This site on the pyruvate dehydrogenase E1 component poses a mixed chemical problem. Leucine, methionine and phenylalanine side chains offer greasy surface to bury, but they lie among charged groups and exposed loop backbone that need polar partners.

Target sequence: MRNKRTFYYYITTLNENYHMPAMPAGAEEGIRKGIYKLETLEGSKGKVQLLGSGSILRHVREAAQILAKDYGVGSDVYSVTSFTELARDGQDCERWNMLHPLETPRVPYIAQVMNDAPAVASTDYMKLFAEQVRTYVPADDYRVLGTDGFGRSDSRENLRHHFEVDASYVVVAALGELAKRGEIDKKVVADAITKFNIDADKVNPRLA

Starting nanobody: EVQLVESGGGLVQAGGSLRLSCVASGITIEDHLLAWYRQPPGNERDWVATILNNLTKYADSVKGRFTVSRDNAKNTLYLQMNSLEPEDTATYYCWDYEEDIWGQGTLVTVSS

Numbering is sequential along each chain, not by an antibody scheme. All structures and binding outcomes here were predicted by computer, not measured.

The starting nanobody covered the target's Met126, Leu128 and Phe129 with residues from all three CDRs. Its Tyr37 and Trp95 met the target's Phe150, while its Glu30 and Asp31 formed salt bridges with the target's Arg88.

## Design 1: L52N and E99N

With L52N and E99N, the nanobody was predicted to bind far more weakly than the start. Its Leu52 in CDR2 had rested against the target's Leu128, Phe129 and Gln132, while its Glu99 in CDR3 only grazed the N-terminus. No reliable pose emerged. Putting a polar amide on a greasy patch is the likelier cause, though neither mutation was isolated.

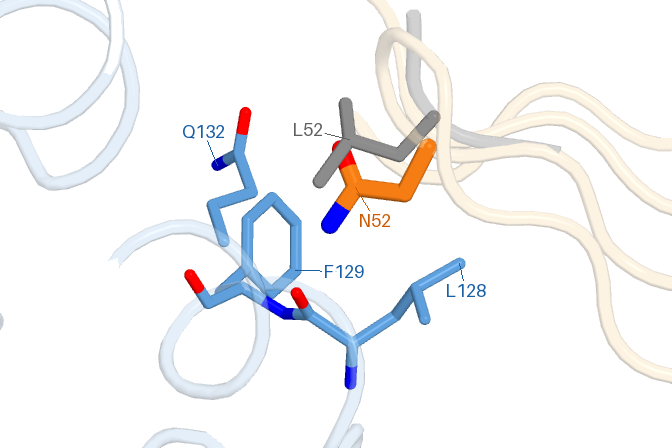
L52N overlaid on the earlier pose near target Leu128, Phe129 and Gln132, with the old side chain gray, the new one orange and target residues blue. These views use one predicted model apiece and draw its polar contacts as dashes; the text counts only contacts that most of the models share.

## Design 2: L55I

L55I greatly reduced predicted binding. The binder's Leu55 in CDR2 had lain against target Leu128, Glu131 and Gln132, and the variant could not be placed with confidence. Isoleucine is similarly hydrophobic but branches closer to the backbone, so shape probably mattered.

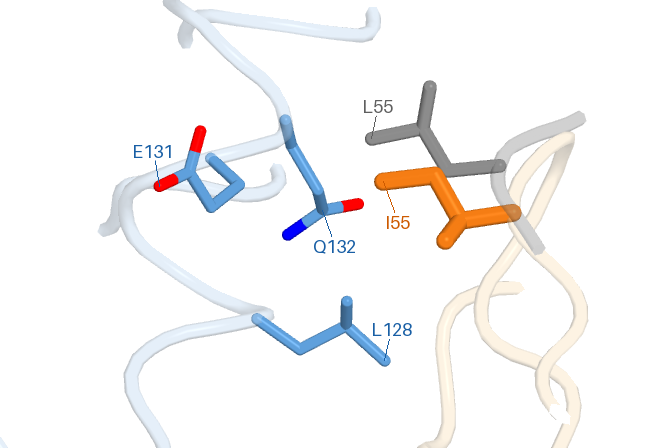
L55I with target Leu128, Glu131 and Gln132.

## Design 3: D100Y

D100Y was far inferior by the score, and its pose was uncertain. The binder's Asp100 in CDR3 had no steady contact with the target, so lost contacts do not explain this.

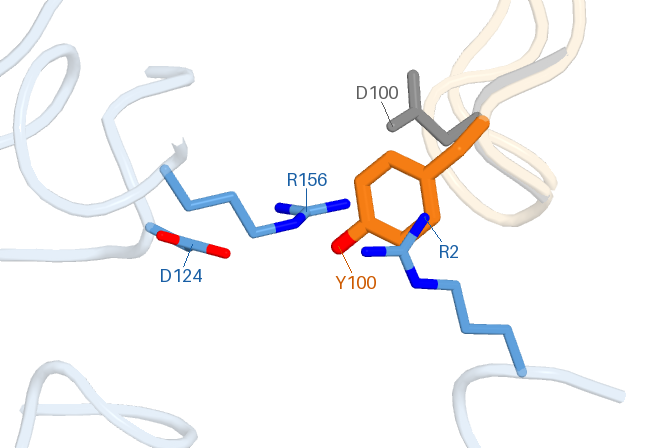
D100Y overlaid on the earlier pose near target Arg2, Asp124 and Arg156.

## Design 4: E98D

Predicted binding fell sharply with E98D. The binder's Glu98 in CDR3 had only brushed target Arg2, Asn3 and Phe129. Aspartate holds the same charge one carbon closer to the backbone, which may suit the loop poorly, but no dependable pose was available to check.

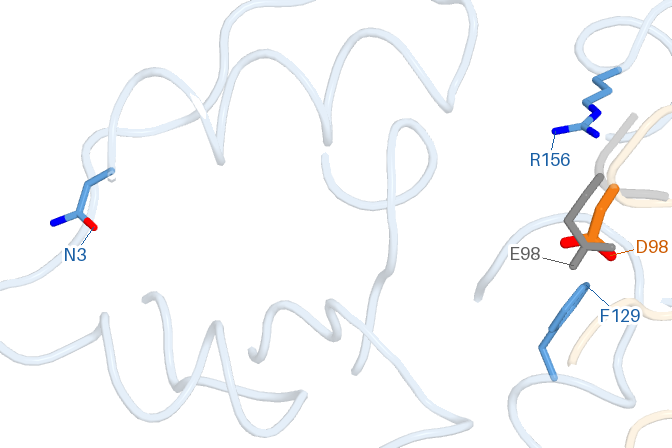
E98D with target Asn3, Phe129 and Arg156.

## Design 5: N54G and K57D

N54G with K57D was predicted to bind much more weakly, with no settled pose. In CDR2, Asn54 had skimmed the target's Gln91, and Lys57 had lain against its Leu128 and Asp148. An acid facing Asp148 would be expected to repel it, although glycine may also have loosened the loop.

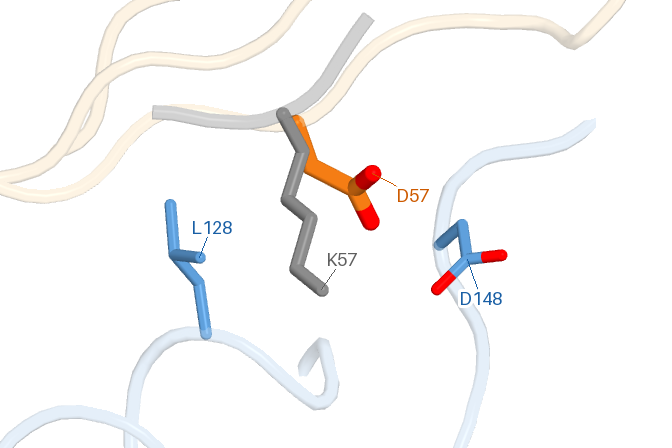
K57D with target Leu128 and Asp148.

## Design 6: L33G and T50I

Combining L33G and T50I strongly reduced predicted binding and left the pose unresolved. Leu33 in CDR1 had covered target Met126 and Phe129, and Thr50 in CDR2 had hydrogen-bonded to the backbone of target Asp148. Glycine removes the hydrophobic side chain and isoleucine lacks the hydroxyl, so either could have been responsible.

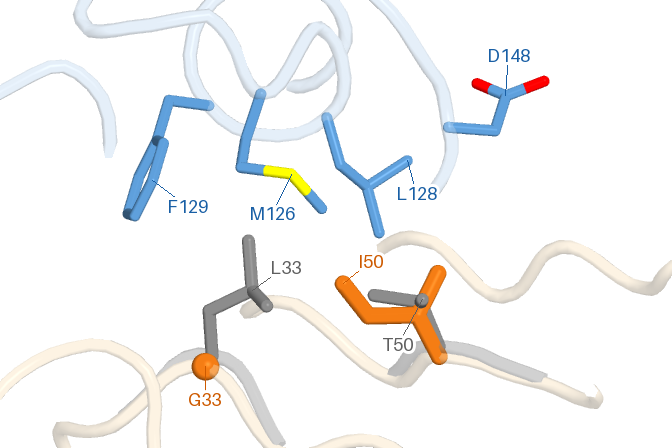
T50I and L33G overlaid on the earlier pose near target Met126, Leu128, Phe129 and Asp148.

## Design 7: N54V

By the score, N54V was far inferior, and no convincing pose was found. The slight contact between binder Asn54 and target Gln91 hardly accounts for that. Asparagine tolerates turn geometries that valine resists, so CDR2 may have been distorted.

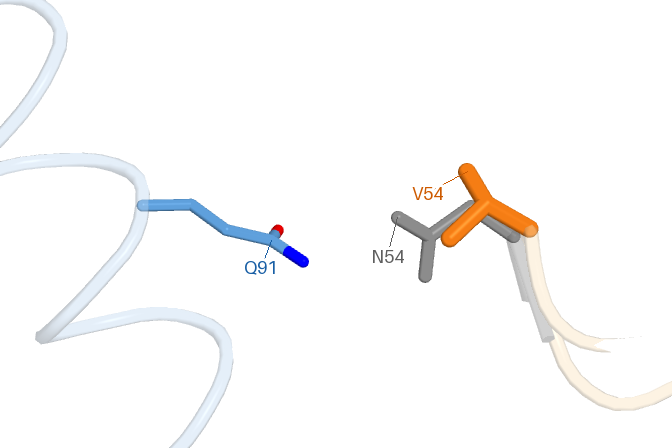
N54V with target Gln91.

## Design 8: D31N and N53Q

Together, D31N and N53Q greatly reduced predicted binding, leaving no reliable pose. Asp31 in CDR1 had touched target Thr84 and paired with target Arg88, a salt bridge that neutral asparagine cannot make. Asn53 in CDR2 had only grazed target Thr84 and Gln132.

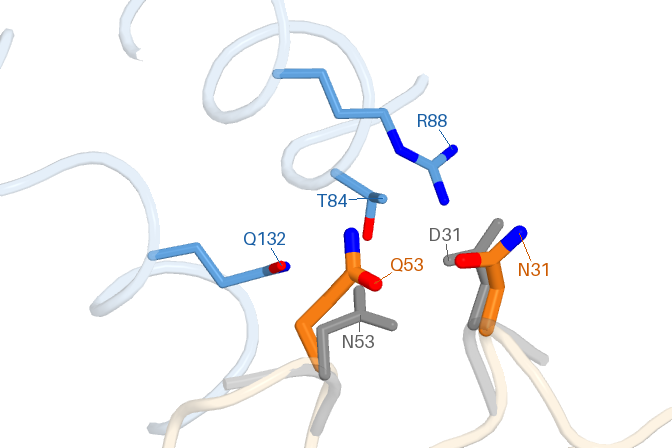
N53Q and D31N overlaid on the earlier pose near target Thr84, Arg88 and Gln132.

## Design 9: N53Q

N53Q alone was predicted to bind far more weakly, again without a trustworthy pose. Asn53's light contacts with the target do not explain why one extra carbon cost so much. Since this mutation was enough, the previous result could not be pinned on the missing salt bridge.

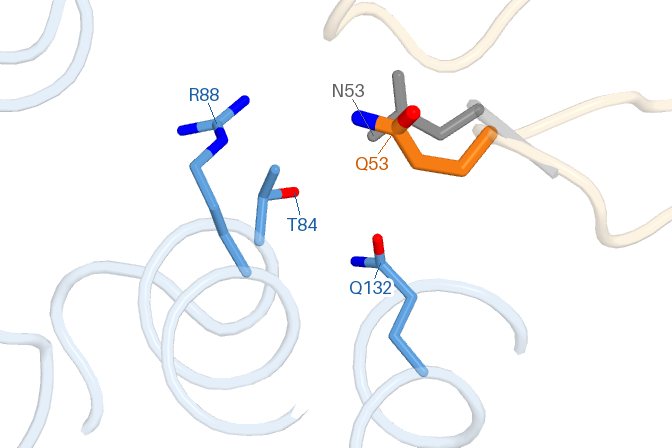
N53Q with target Thr84, Arg88 and Gln132.

## Design 10: I51F

Predicted binding was much reduced by I51F, and the placement became uncertain. Ile51 in CDR2 had made only marginal contact with target Leu128. This position usually points into the nanobody, where a bulky ring might displace the loop.

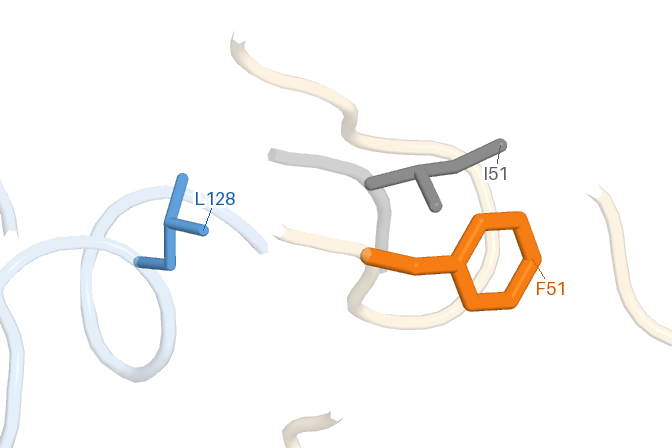
I51F with target Leu128.

## Design 11: K57R

K57R was predicted to bind more tightly than the start and became the best design so far. The binder's Arg57 kept lysine's contacts with target Leu128 and Asp148 and added a salt bridge to Asp148. Its longer reach and broad guanidinium group probably suited that carboxylate better.

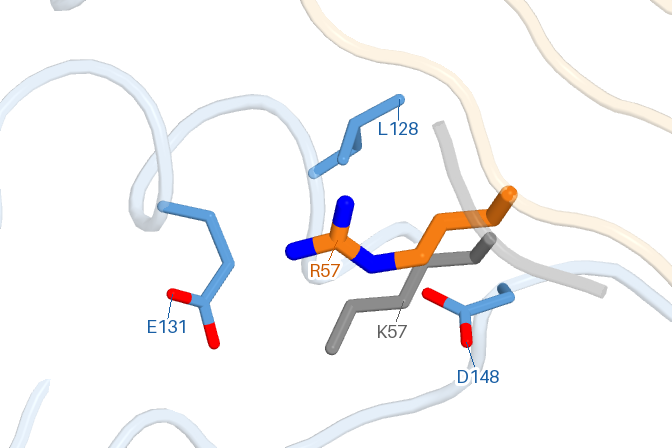
K57R with target Leu128, Glu131 and Asp148.

## Design 12: R57E

R57E was far inferior by the score to the K57R design. The binder's Arg57 had paired with target Asp148, whereas glutamate gave no dependable pose. Both acids tried here accompanied large losses, which suggests charge repulsion, so arginine stayed.

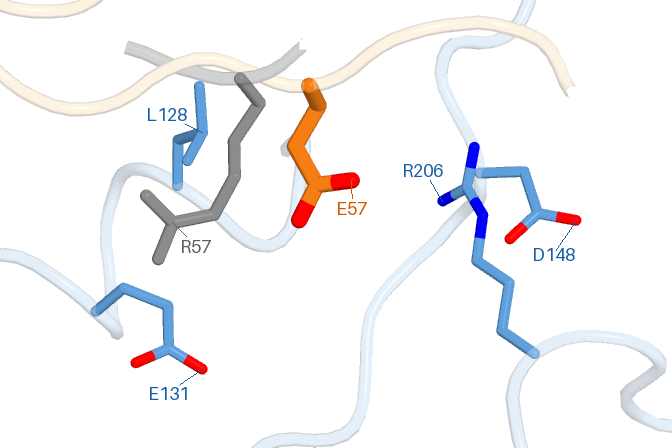
R57E with target Leu128, Glu131, Asp148 and Arg206.

## Design 13: I51Q and E98Q

Adding I51Q and E98Q to K57R improved predicted binding, making this the best design so far. The binder's Gln51, like isoleucine, only brushed target Leu128, but its Gln98 settled against target Phe129, which glutamate had merely grazed. A neutral amide of the same length may be easier to bury beside that ring, though neither mutation can be credited alone.

The gain came despite the loss of a hydrogen bond from binder Asn53 to target Gln132 and a salt bridge from binder Asp60 to target Arg206. All three mutations were carried forward.

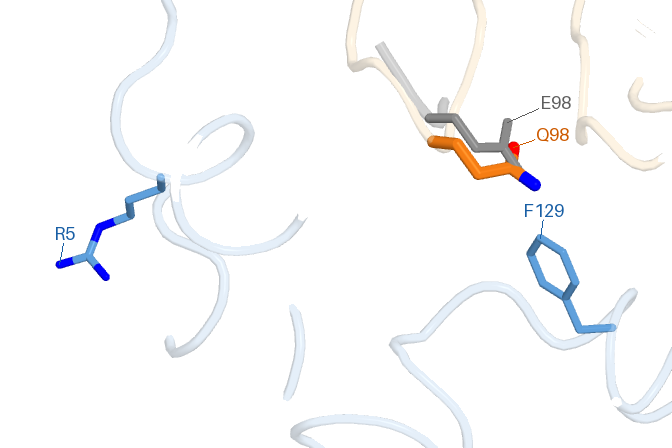
E98Q with target Arg5 and Phe129.

## Design 14: D31E and Y97S

Against the triple mutant, D31E with Y97S was predicted to bind far more weakly and had no clear pose. Tyr97 in CDR3 had hydrogen-bonded to the side chain and backbone of target Asp124 while contacting Tyr125, Met126 and Phe129. Serine is probably too short for either job. Lengthening the binder's Asp31 may also have upset its pairing with target Arg88.

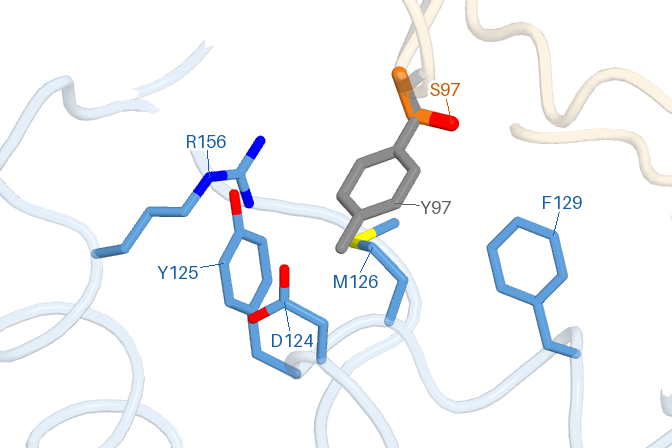
Y97S overlaid on the earlier pose near target Asp124, Tyr125, Met126, Phe129 and Arg156.

## Design 15: Y97G and E99H

Y97G and E99H sharply reduced predicted binding, and the pose was unresolved. Glycine removed the binder's Tyr97 ring and hydroxyl, whereas its Glu99 had only skimmed target Thr6. Tyrosine's loss was the likelier cause, though both of its replacements came with a second mutation.

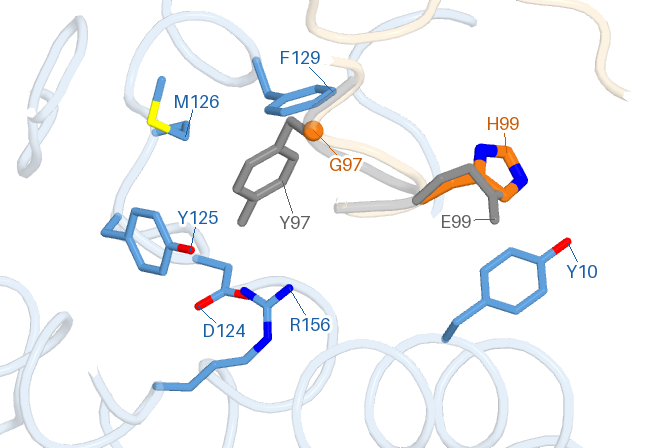
Y97G and E99H overlaid on the earlier pose near target Tyr10, Asp124, Tyr125, Met126, Phe129 and Arg156.

## Design 16: L52Y and L55R

The score ranked L52Y with L55R as far inferior, with no reliable placement. The two binder leucines had flanked target Leu128 and Gln132. Larger, more polar side chains may not fit there, even though target Glu131 offered arginine a possible partner.

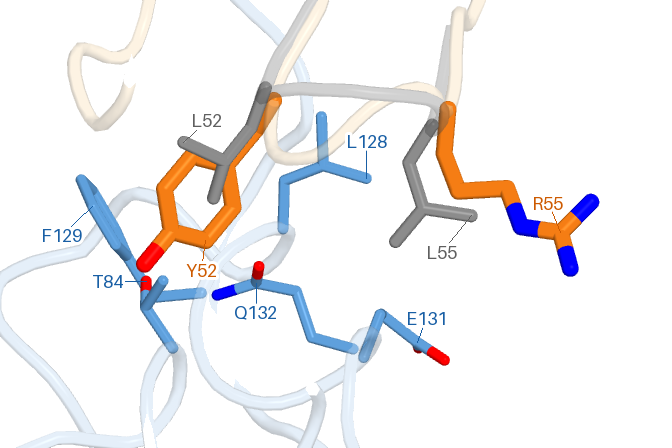
L52Y and L55R overlaid on the earlier pose near target Thr84, Leu128, Phe129, Glu131 and Gln132.

## Design 17: L55P and D100E

L55P plus D100E was predicted to bind much more weakly and gave no settled pose. Proline restricts the backbone and probably could not reproduce Leu55's fit against the target helix. The binder's Asp100 had only brushed target Asn3 and Thr6, so its share was unclear.

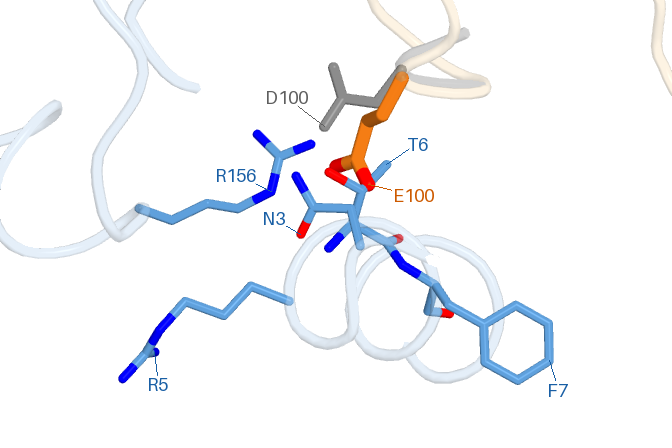
D100E overlaid on the earlier pose near target Asn3, Arg5, Thr6, Phe7 and Arg156.

## Design 18: Q98L and D100T

Predicted binding dropped steeply with Q98L and D100T, and the pose was again uncertain. The binder's Gln98 had rested on target Phe129, which leucine might have been expected to suit. However, every design replacing the lightly engaged Asp100 fared badly, so leucine was not necessarily the cause.

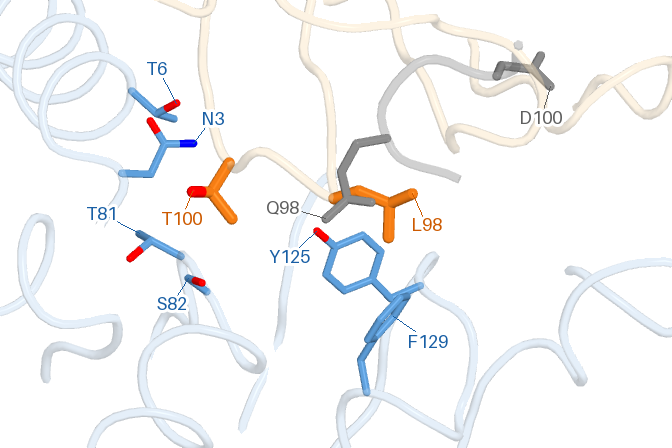
Q98L and D100T with target Asn3, Thr6, Thr81, Ser82, Tyr125 and Phe129.

## What this target wants from a binder

The best design overall was design 13, carrying I51Q, K57R and E98Q. It was predicted to bind far more tightly than the start, with moderate confidence in the interface.

Final nanobody: EVQLVESGGGLVQAGGSLRLSCVASGITIEDHLLAWYRQPPGNERDWVATQLNNLTRYADSVKGRFTVSRDNAKNTLYLQMNSLEPEDTATYYCWDYQEDIWGQGTLVTVSS

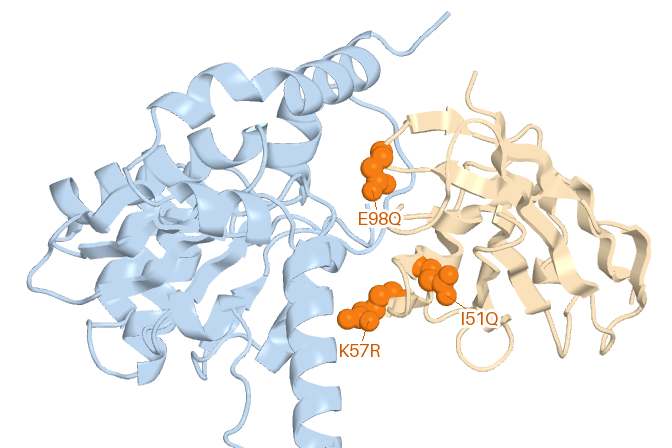
The final complex, with the target pale blue, the binder pale orange and side chains that differ from the start as orange spheres.

The predictions favor leucines at binder positions 33, 52 and 55 over the target's Met126, Leu128 and Phe129, and tyrosine at 97 to combine ring contact with hydrogen bonds to target Asp124. They favor arginine at 57 beside target Asp148, although that salt bridge was absent from the final model, and glutamines at 51 and 98 as a pair.

The binder's Glu30 and Asp31 supplied acids for target Arg88, and its Thr50 hydrogen-bonded to the Asp148 backbone. Its aromatic Tyr37, Trp47 and Trp95 covered the target loop from Asp148 to Phe150, but were never varied.

The predictions argue against an acid at binder position 57, reshaping the CDR2 leucines or shrinking Tyr97. They also favor keeping the binder's Asn53, Asn54 and Asp100, where single mutations brought large predicted losses despite little contact with the target.